User: The target is a thioredoxin domain-containing protein from Bacillaceae: MKEITRSNWDSVIEQSLDKPYFLYLETPLCGTCKMGKKMLEVAVETIRVQKDENIAVGVSNINEMPELASKYGVTSVPCLLILSRGIVMNRIYALQSAGNIYQLMLKSVEKG

The starting nanobody, numbered sequentially along its chain, is: EVQLVESGGGLVQPGGSLRLSCAASGFVSSLKIMGWFRQAPGQEREFVALIDLSDGETDYEDSAKGRFTISRDNAKNTVYLQMNSLKPEDTGVYFCAADPSHFTVYIYFKYWGQGTQVTVSS

Co-folded model of the target and the binder:
């Protein structure tokens, strides 16, 4: 999954214009962030293989981009943001499983 | 309830070194994460370094890597920031902060110190 920083943030906005962008917010010292990132990777790859669909997804260290926390109302990590046209549509704190993420992503893409 | 008191700030020439200390008191056993943040005049407060109090894992802002070291006292009530190779852009008020959860985004950390001034004059 692509690492998102200030230098490539415009690509997130651009990719969110015609389909949902999924932005995973983490920190290096967050153990559950590592587990959630692994589940997210599994879900993304499963969709690519089973549905022939490339999910627009990225990962960002919120400590390096704290402006995202205030802009999008993110209070804790891990957090999966669903963005459309640069606007946050959903904030997901409880990822639960790769299967839950899979269904979430498919529903989001179908709506949009 | 936790109180944080910073010390060790001062005036230093470029290339110099300072060691900041943050003494925690009160219900310190509840704390999971501590760190250092800085604020230059007219700027937002920014992340410098963090330490996980359970396993000692650390993380640093990019410009601090290789120059700054966060560490903790064996008594676990004091955290330090060793700052080497100081540059004028390191100038600012340095705050100690701490939280009972390492999941909290740092701008929402529960406990903050009063700050200590660091000035690197060119």
């Amino acid at each position: 999954m692509k690492e998102i920083t200030r230098s490539n943030w415009d690509s997130v906005i651009e990719q969110s214009l015609d389909k949902p962008y999924f932005l995973y917010l983490e920190t290096p010292l967050c153990g559950t962030c590592k587990m959630g990132k692994k589940m997210l990777e599994v879900a993304v790859e499963t969709i690519r293989v089973q549905k022939d669909e490339n999910i627009a997804v990225g990962v960002s260290n919120i400590n390096e981009m704290p402006e995202l926390a205030s802009k999008y109302g993110v209070t804790s990590v891990p957090c999966l943001l669903i963005l459309s046209r640069g606007i946050v549509m959903n904030r997901i704190y409880a990822l639960q499983s790769a299967g839950n993420i899979y269904q979430l992503m498919l529903k989001s893409v179908e709506k949009g | 309830e936790v109180q944080l008191v910073e010390s060790g700030g001062g005036l230093v020439q470029p290339g110099g070194s300072l060691r900041l200390s943050c003494a925690a008191s009160g219900f310190v056993s509840s704390l999971k994460i501590m760190g250092w943040f800085r604020q230059a005049p007219g700027q937002e407060r920014e992340f410098v370094a963090l330490i996980d109090l359970s396993d000692g894992e650390t993380d640093y802002e990019d410009s601090a890597k290789g120059r700054f070291t966060i560490s903790r006292d064996n008594a676990k009530n004091t955290v330090y920031l060793q700052m080497n190779s100081l540059k004028p852009e390191d100038t600012g008020v340095y705050f100690c902060a701490a939280d009972p959860s390492h999941f909290t985004v740092y701008i929402y950390f529960k406990y903050w110190g009063q700050g200590t001034q660091v000035t690197v004059s060119s």

Advisor: All structures and binding outcomes here are computed predictions, not assay results.

User: Binder H102, in CDR3, grazes target T27, L29 and C30. What would you expect H102L to do to binding?

Advisor: Probably strengthen it, so this variant becomes the parent sequence. L102 makes no lasting contact with the target, so contacts don't explain the gain.

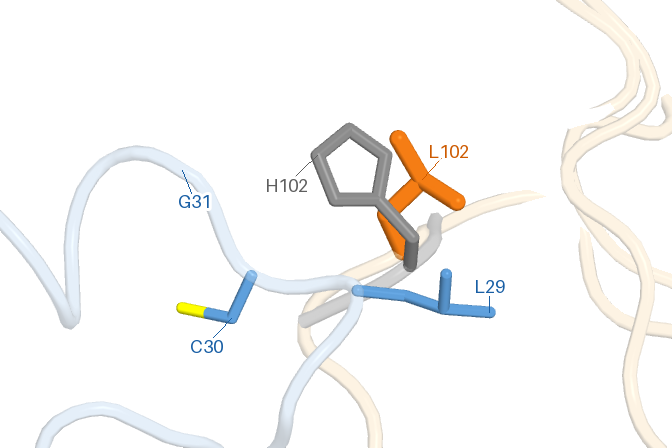
H102L near target L29, C30 and G31, with the old side chain gray, the new one orange and target residues blue. Dashes in these pictures mark polar contacts in a single prediction; the discussion ignores those that don't recur across predictions.

User: Binder D52, in CDR2, only brushes target L29. Would you keep D52S or drop it?

Advisor: Either way; predicted binding doesn't shift, and the parent sequence stays. Serine also brushes L29. Binder I33 gains packing on L29, while binder D59 hydrogen-bonds to target N61 but nears the like-charged target E64, so the effects may cancel.

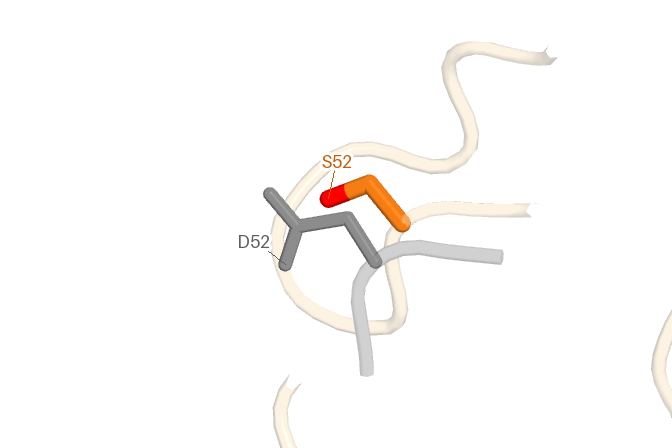
D52S, with no target residue close enough to draw.

User: Binder D59, in CDR2, rests against target P28 and L29. Would D59G make the complex more or less stable?

Advisor: Far less stable, by prediction, so it is dropped. No reliable pose emerges. Glycine plausibly gives up the packing and loosens the backbone.

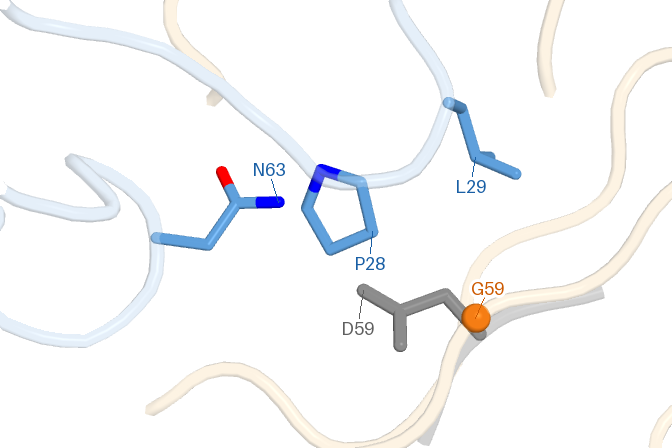
D59G beside target P28, L29 and N63.

User: Binder Y106, in CDR3, packs against target N63 and P66. Estimate whether Y106W improves, impairs or maintains binding.

Advisor: It likely improves binding, and joins the parent sequence. Tryptophan keeps both contacts and adds a hydrogen bond to the N63 backbone. That bond may help here, even though binder E61 now sits near the like-charged target E64.

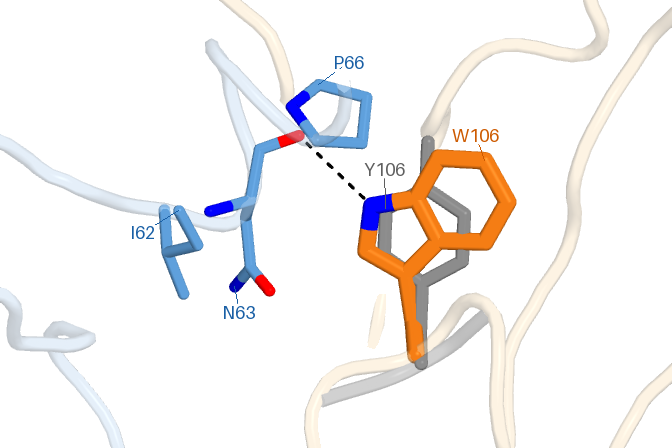
Y106W beside target I62, N63 and P66.

User: Binder L50, in CDR2, lightly touches target L29 and N63. Which binds more strongly, L50R or the parent sequence?

Advisor: The parent sequence, by a wide predicted margin. The variant cannot be placed with confidence; perhaps a long, positively charged side chain doesn't fit here.

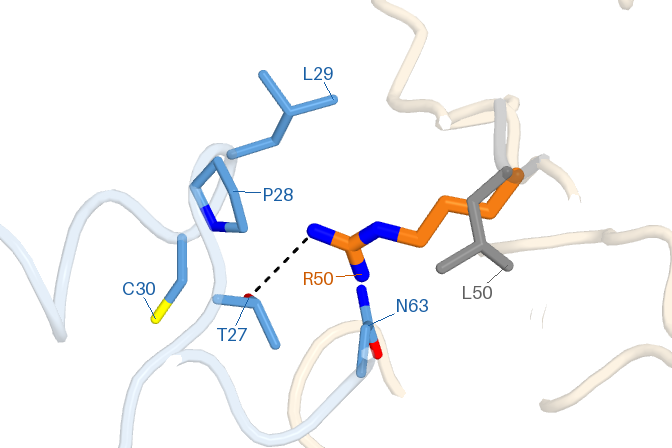
L50R near target P28, L29, C30 and N63.

User: Imagine the parent sequence with only D59I, replacing the aspartate against target P28 and L29. How would affinity compare?

Advisor: Predicted affinity is much lower. Isoleucine keeps both contacts, and binder E57 now packs against L29 too. Packing alone seems insufficient, which suggests the polar, acidic group matters.

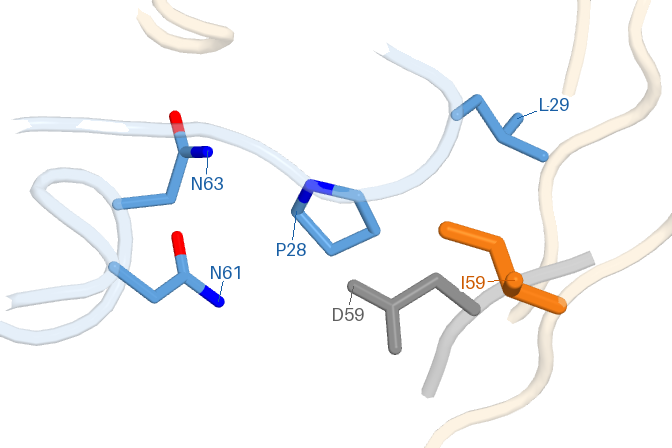
D59I beside target P28, L29, N61 and N63.

User: Binder E57, in CDR2, skims target L29, and binder Y108, in CDR3, lies against target T75. What should E57D+Y108G do to binding?

Advisor: Probably weaken it greatly. There is no dependable pose to inspect. Losing the ring against T75 is a plausible cause, but the mutations aren't separated.

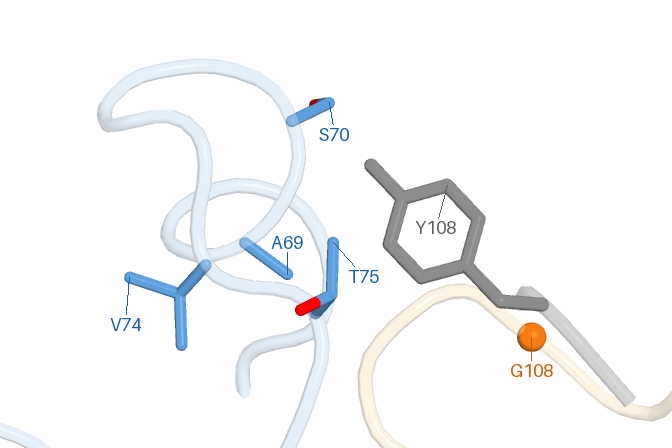
Y108G, with the variant laid onto the earlier design's pose, near target A69, S70, V74 and T75.

User: Binder V105, in CDR3, nestles against target I62, T75 and S76, sharing a backbone hydrogen bond with T75. Binder W106 contacts target N63 and P66 and bonds to the N63 backbone. Keep or drop V105W+W106H?

Advisor: Drop it; predicted binding suffers badly, and no convincing complex forms. Tryptophan may overfill the valine's site, or histidine may cover too little surface.

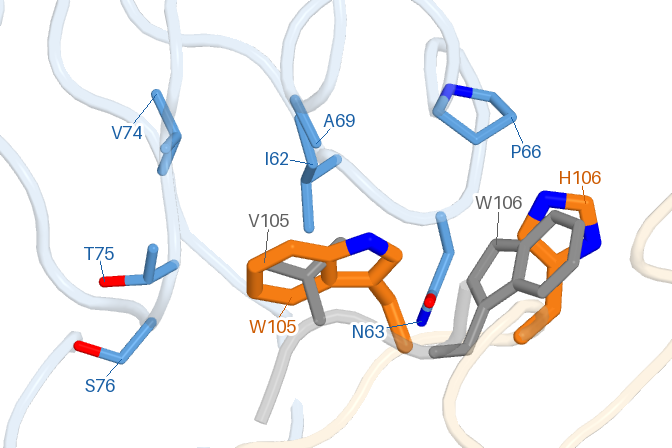
V105W+W106H near target I62, N63, P66, T75 and S76.

User: If Y108T replaced the ring lying on target T75, would the complex be more or less stable?

Advisor: Much less stable in the model. Threonine hardly reaches T75, and binder D59 loses its packing on target L29. The short side chain apparently cannot stand in for the ring.

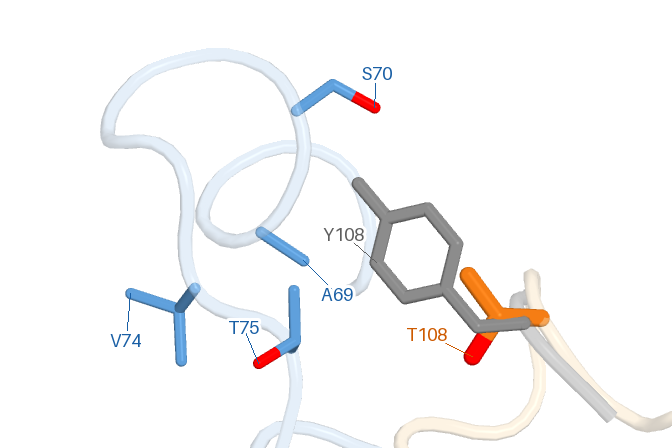
Y108T near target A69, S70, V74 and T75.

User: At that same contact with target T75, does Y108F improve, impair or maintain binding?

Advisor: It likely maintains binding, and the parent sequence keeps tyrosine. Phenylalanine still lies against T75, suggesting the hydroxyl is dispensable.

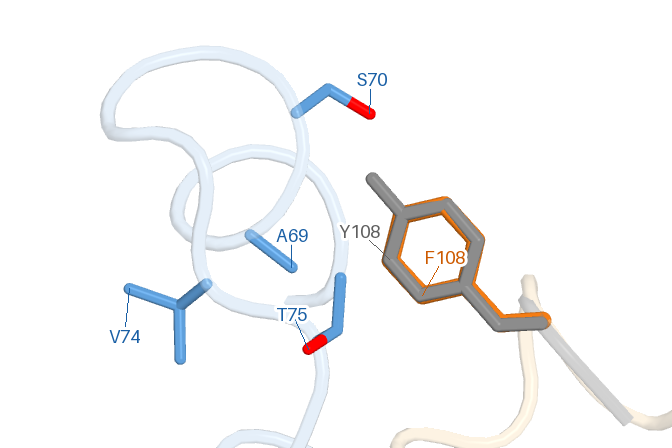
Y108F near target A69, S70, V74 and T75.

User: Binder E57 grazes target L29, while binder D59 presses on target P28 and L29. How does E57I+D59V rank against the parent sequence?

Advisor: The parent sequence is predicted to bind more strongly. I57 packs against L29 and V59 keeps both contacts. Binder I33 and D52 also settle onto L29, and binder I107 onto target P66. As with D59I, extra packing may not repay the loss of the acidic group.

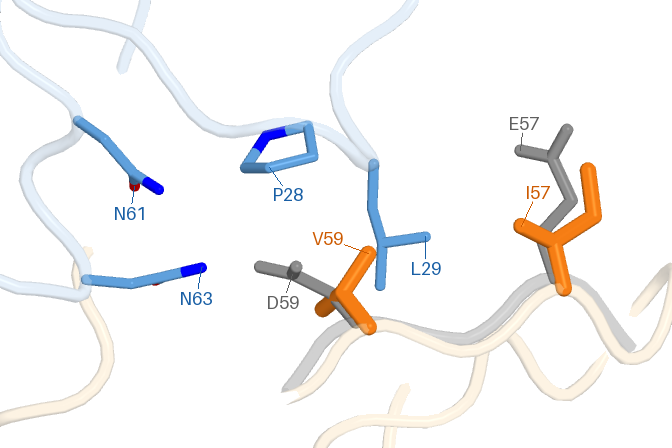
E57I+D59V beside target P28, L29, N61 and N63.

User: Imagine only L50Q, changing the leucine that brushes target L29 and N63. How would affinity compare?

Advisor: Predicted affinity is comparable, so leucine stays. Glutamine packs against L29 and hydrogen-bonds to N63, while binder F47 loses contact with target E64, possibly an even trade. This neutral side chain seems to fit where arginine doesn't.

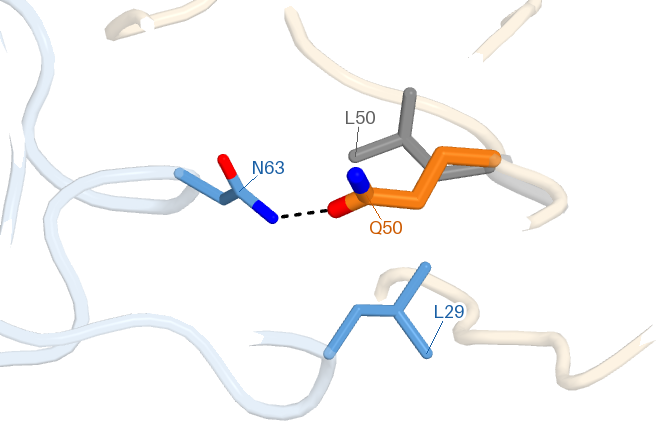
L50Q beside target L29 and N63.

User: What would you expect from Y108I, replacing the tyrosine against target T75?

Advisor: Probably much weaker binding. Isoleucine still contacts T75, so that contact alone doesn't explain it. A flat ring may suit this surface better than a branched side chain.

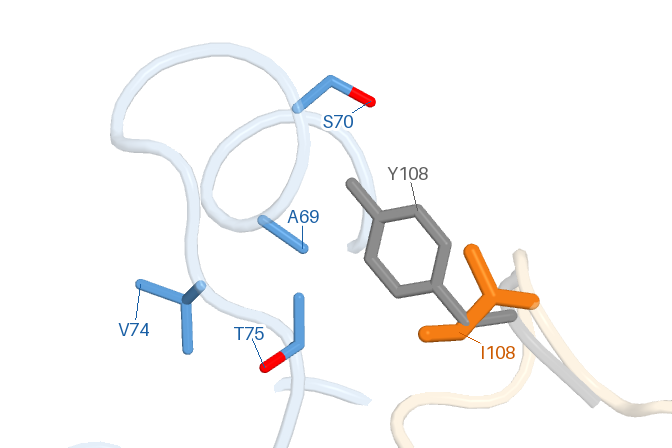
Y108I near target A69, S70, V74 and T75.

User: In the parent sequence, L102 now has a marginal contact with target L29, and Y108 rests on target T75. Keep or drop L102I+Y108Q?

Advisor: Drop it; computed binding falls sharply. I102 still skims L29, but Q108 has no persistent contact. Ring loss is the likelier cause, given the other variants at 108, though L102I isn't tested alone.

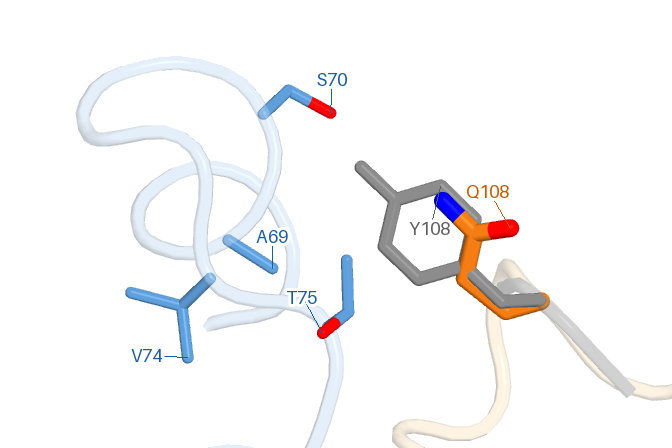
Y108Q near target A69, S70, V74 and T75.

User: Binder D59 contacts target P28 and L29. Binder F103, in CDR3, packs against target C30 and T32 and shares a backbone hydrogen bond with target V77. Would D59E+F103Q make the complex more or less stable?

Advisor: More stable, by prediction, and both mutations enter the parent sequence. E59 keeps the old contacts, packs against target N63 and hydrogen-bonds to target N61 and N63. It lies near the like-charged target E64, while binder E61 no longer does. Q103 keeps the backbone bond, packs against V77, and adds hydrogen bonds to T32 and the V77 backbone. The longer acid and the amide probably reach more polar partners, but neither can be credited alone.

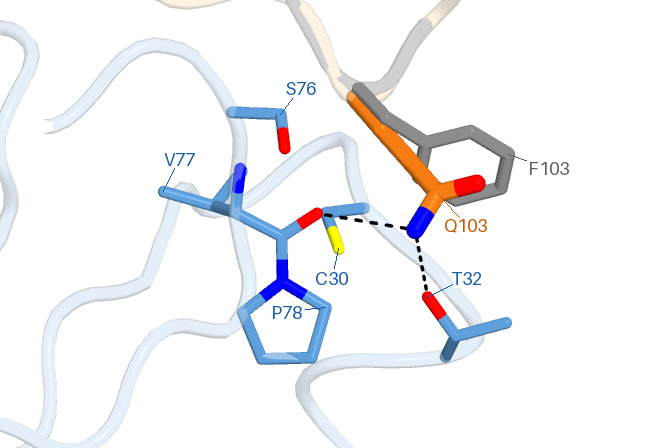
F103Q near target C30, T32, S76, V77 and P78.

User: Binder W106 covers target N63 and P66 and bonds to the N63 backbone. Estimate the effect of reverting it with W106Y.

Advisor: It likely maintains binding, so tryptophan stays. Tyrosine keeps the packing without the hydrogen bond. That bond may matter less now that binder E59 also engages N63.

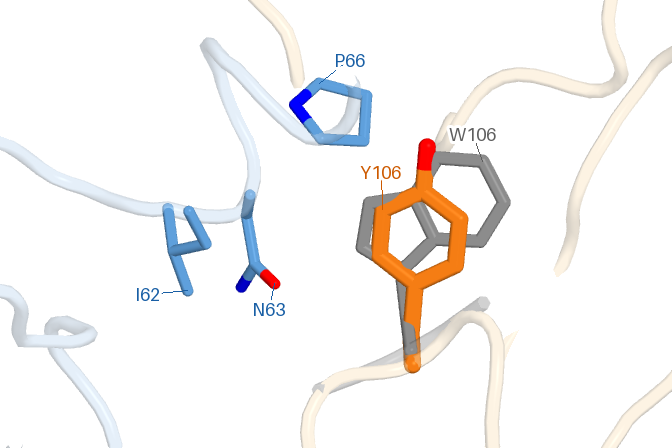
W106Y beside target I62, N63 and P66.

User: Y108H changes the ring resting on target T75. Which binds more strongly, the variant or the parent sequence?

Advisor: Neither; they look equivalent in the predictions, and tyrosine stays. Histidine keeps the T75 contact, consistent with a preference for a flat aromatic ring.

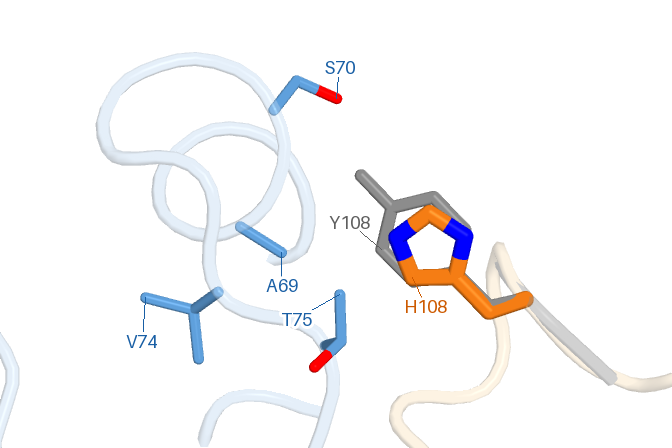
Y108H near target A69, S70, V74 and T75.

User: Imagine the current parent sequence with only Y108F, again at the contact with target T75. How would affinity compare?

Advisor: Expected affinity is roughly unchanged, so the parent sequence stands. Phenylalanine sits against T75, and again the hydroxyl seems unnecessary.

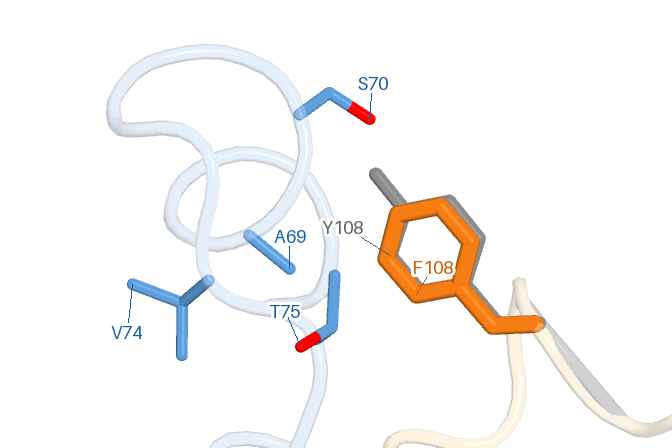
Y108F beside target A69, S70, V74 and T75.

User: Which design is best overall?

Advisor: D59E+H102L+F103Q+Y106W, which has a confidently modelled interface and is predicted to bind far better than the start: EVQLVESGGGLVQPGGSLRLSCAASGFVSSLKIMGWFRQAPGQEREFVALIDLSDGETEYEDSAKGRFTISRDNAKNTVYLQMNSLKPEDTGVYFCAADPSLQTVWIYFKYWGQGTQVTVSS

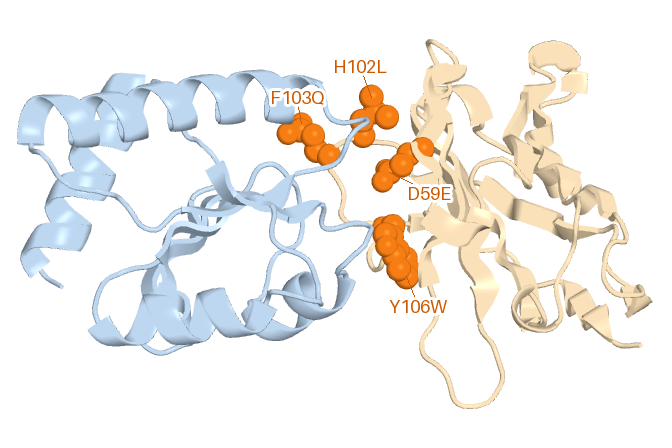
The final complex, with the target pale blue, the binder pale orange and side chains that differ from the start as orange spheres.

User: What does this target want from a binder?

Advisor: The predictions favor a CDR3 held by backbone hydrogen bonds from position 103 to target V77 and from 105 to target T75. Valine at 105 fits against target I62, V74, T75 and S76. Position 106 suits tryptophan or tyrosine over target N63 and P66, and 108 needs an aromatic ring on T75, whether tyrosine, phenylalanine or histidine. Leucine is favored over histidine at 102, for unclear reasons.

Outside CDR3, framework F47 rests on target N63, and the predictions favor an acidic residue at 59 against target P28 and L29, best as glutamate paired with glutamine at 103. They disfavor glycine or branched hydrophobic residues at 59, arginine at 50, nonaromatic residues at 108, and the V105W+W106H pair.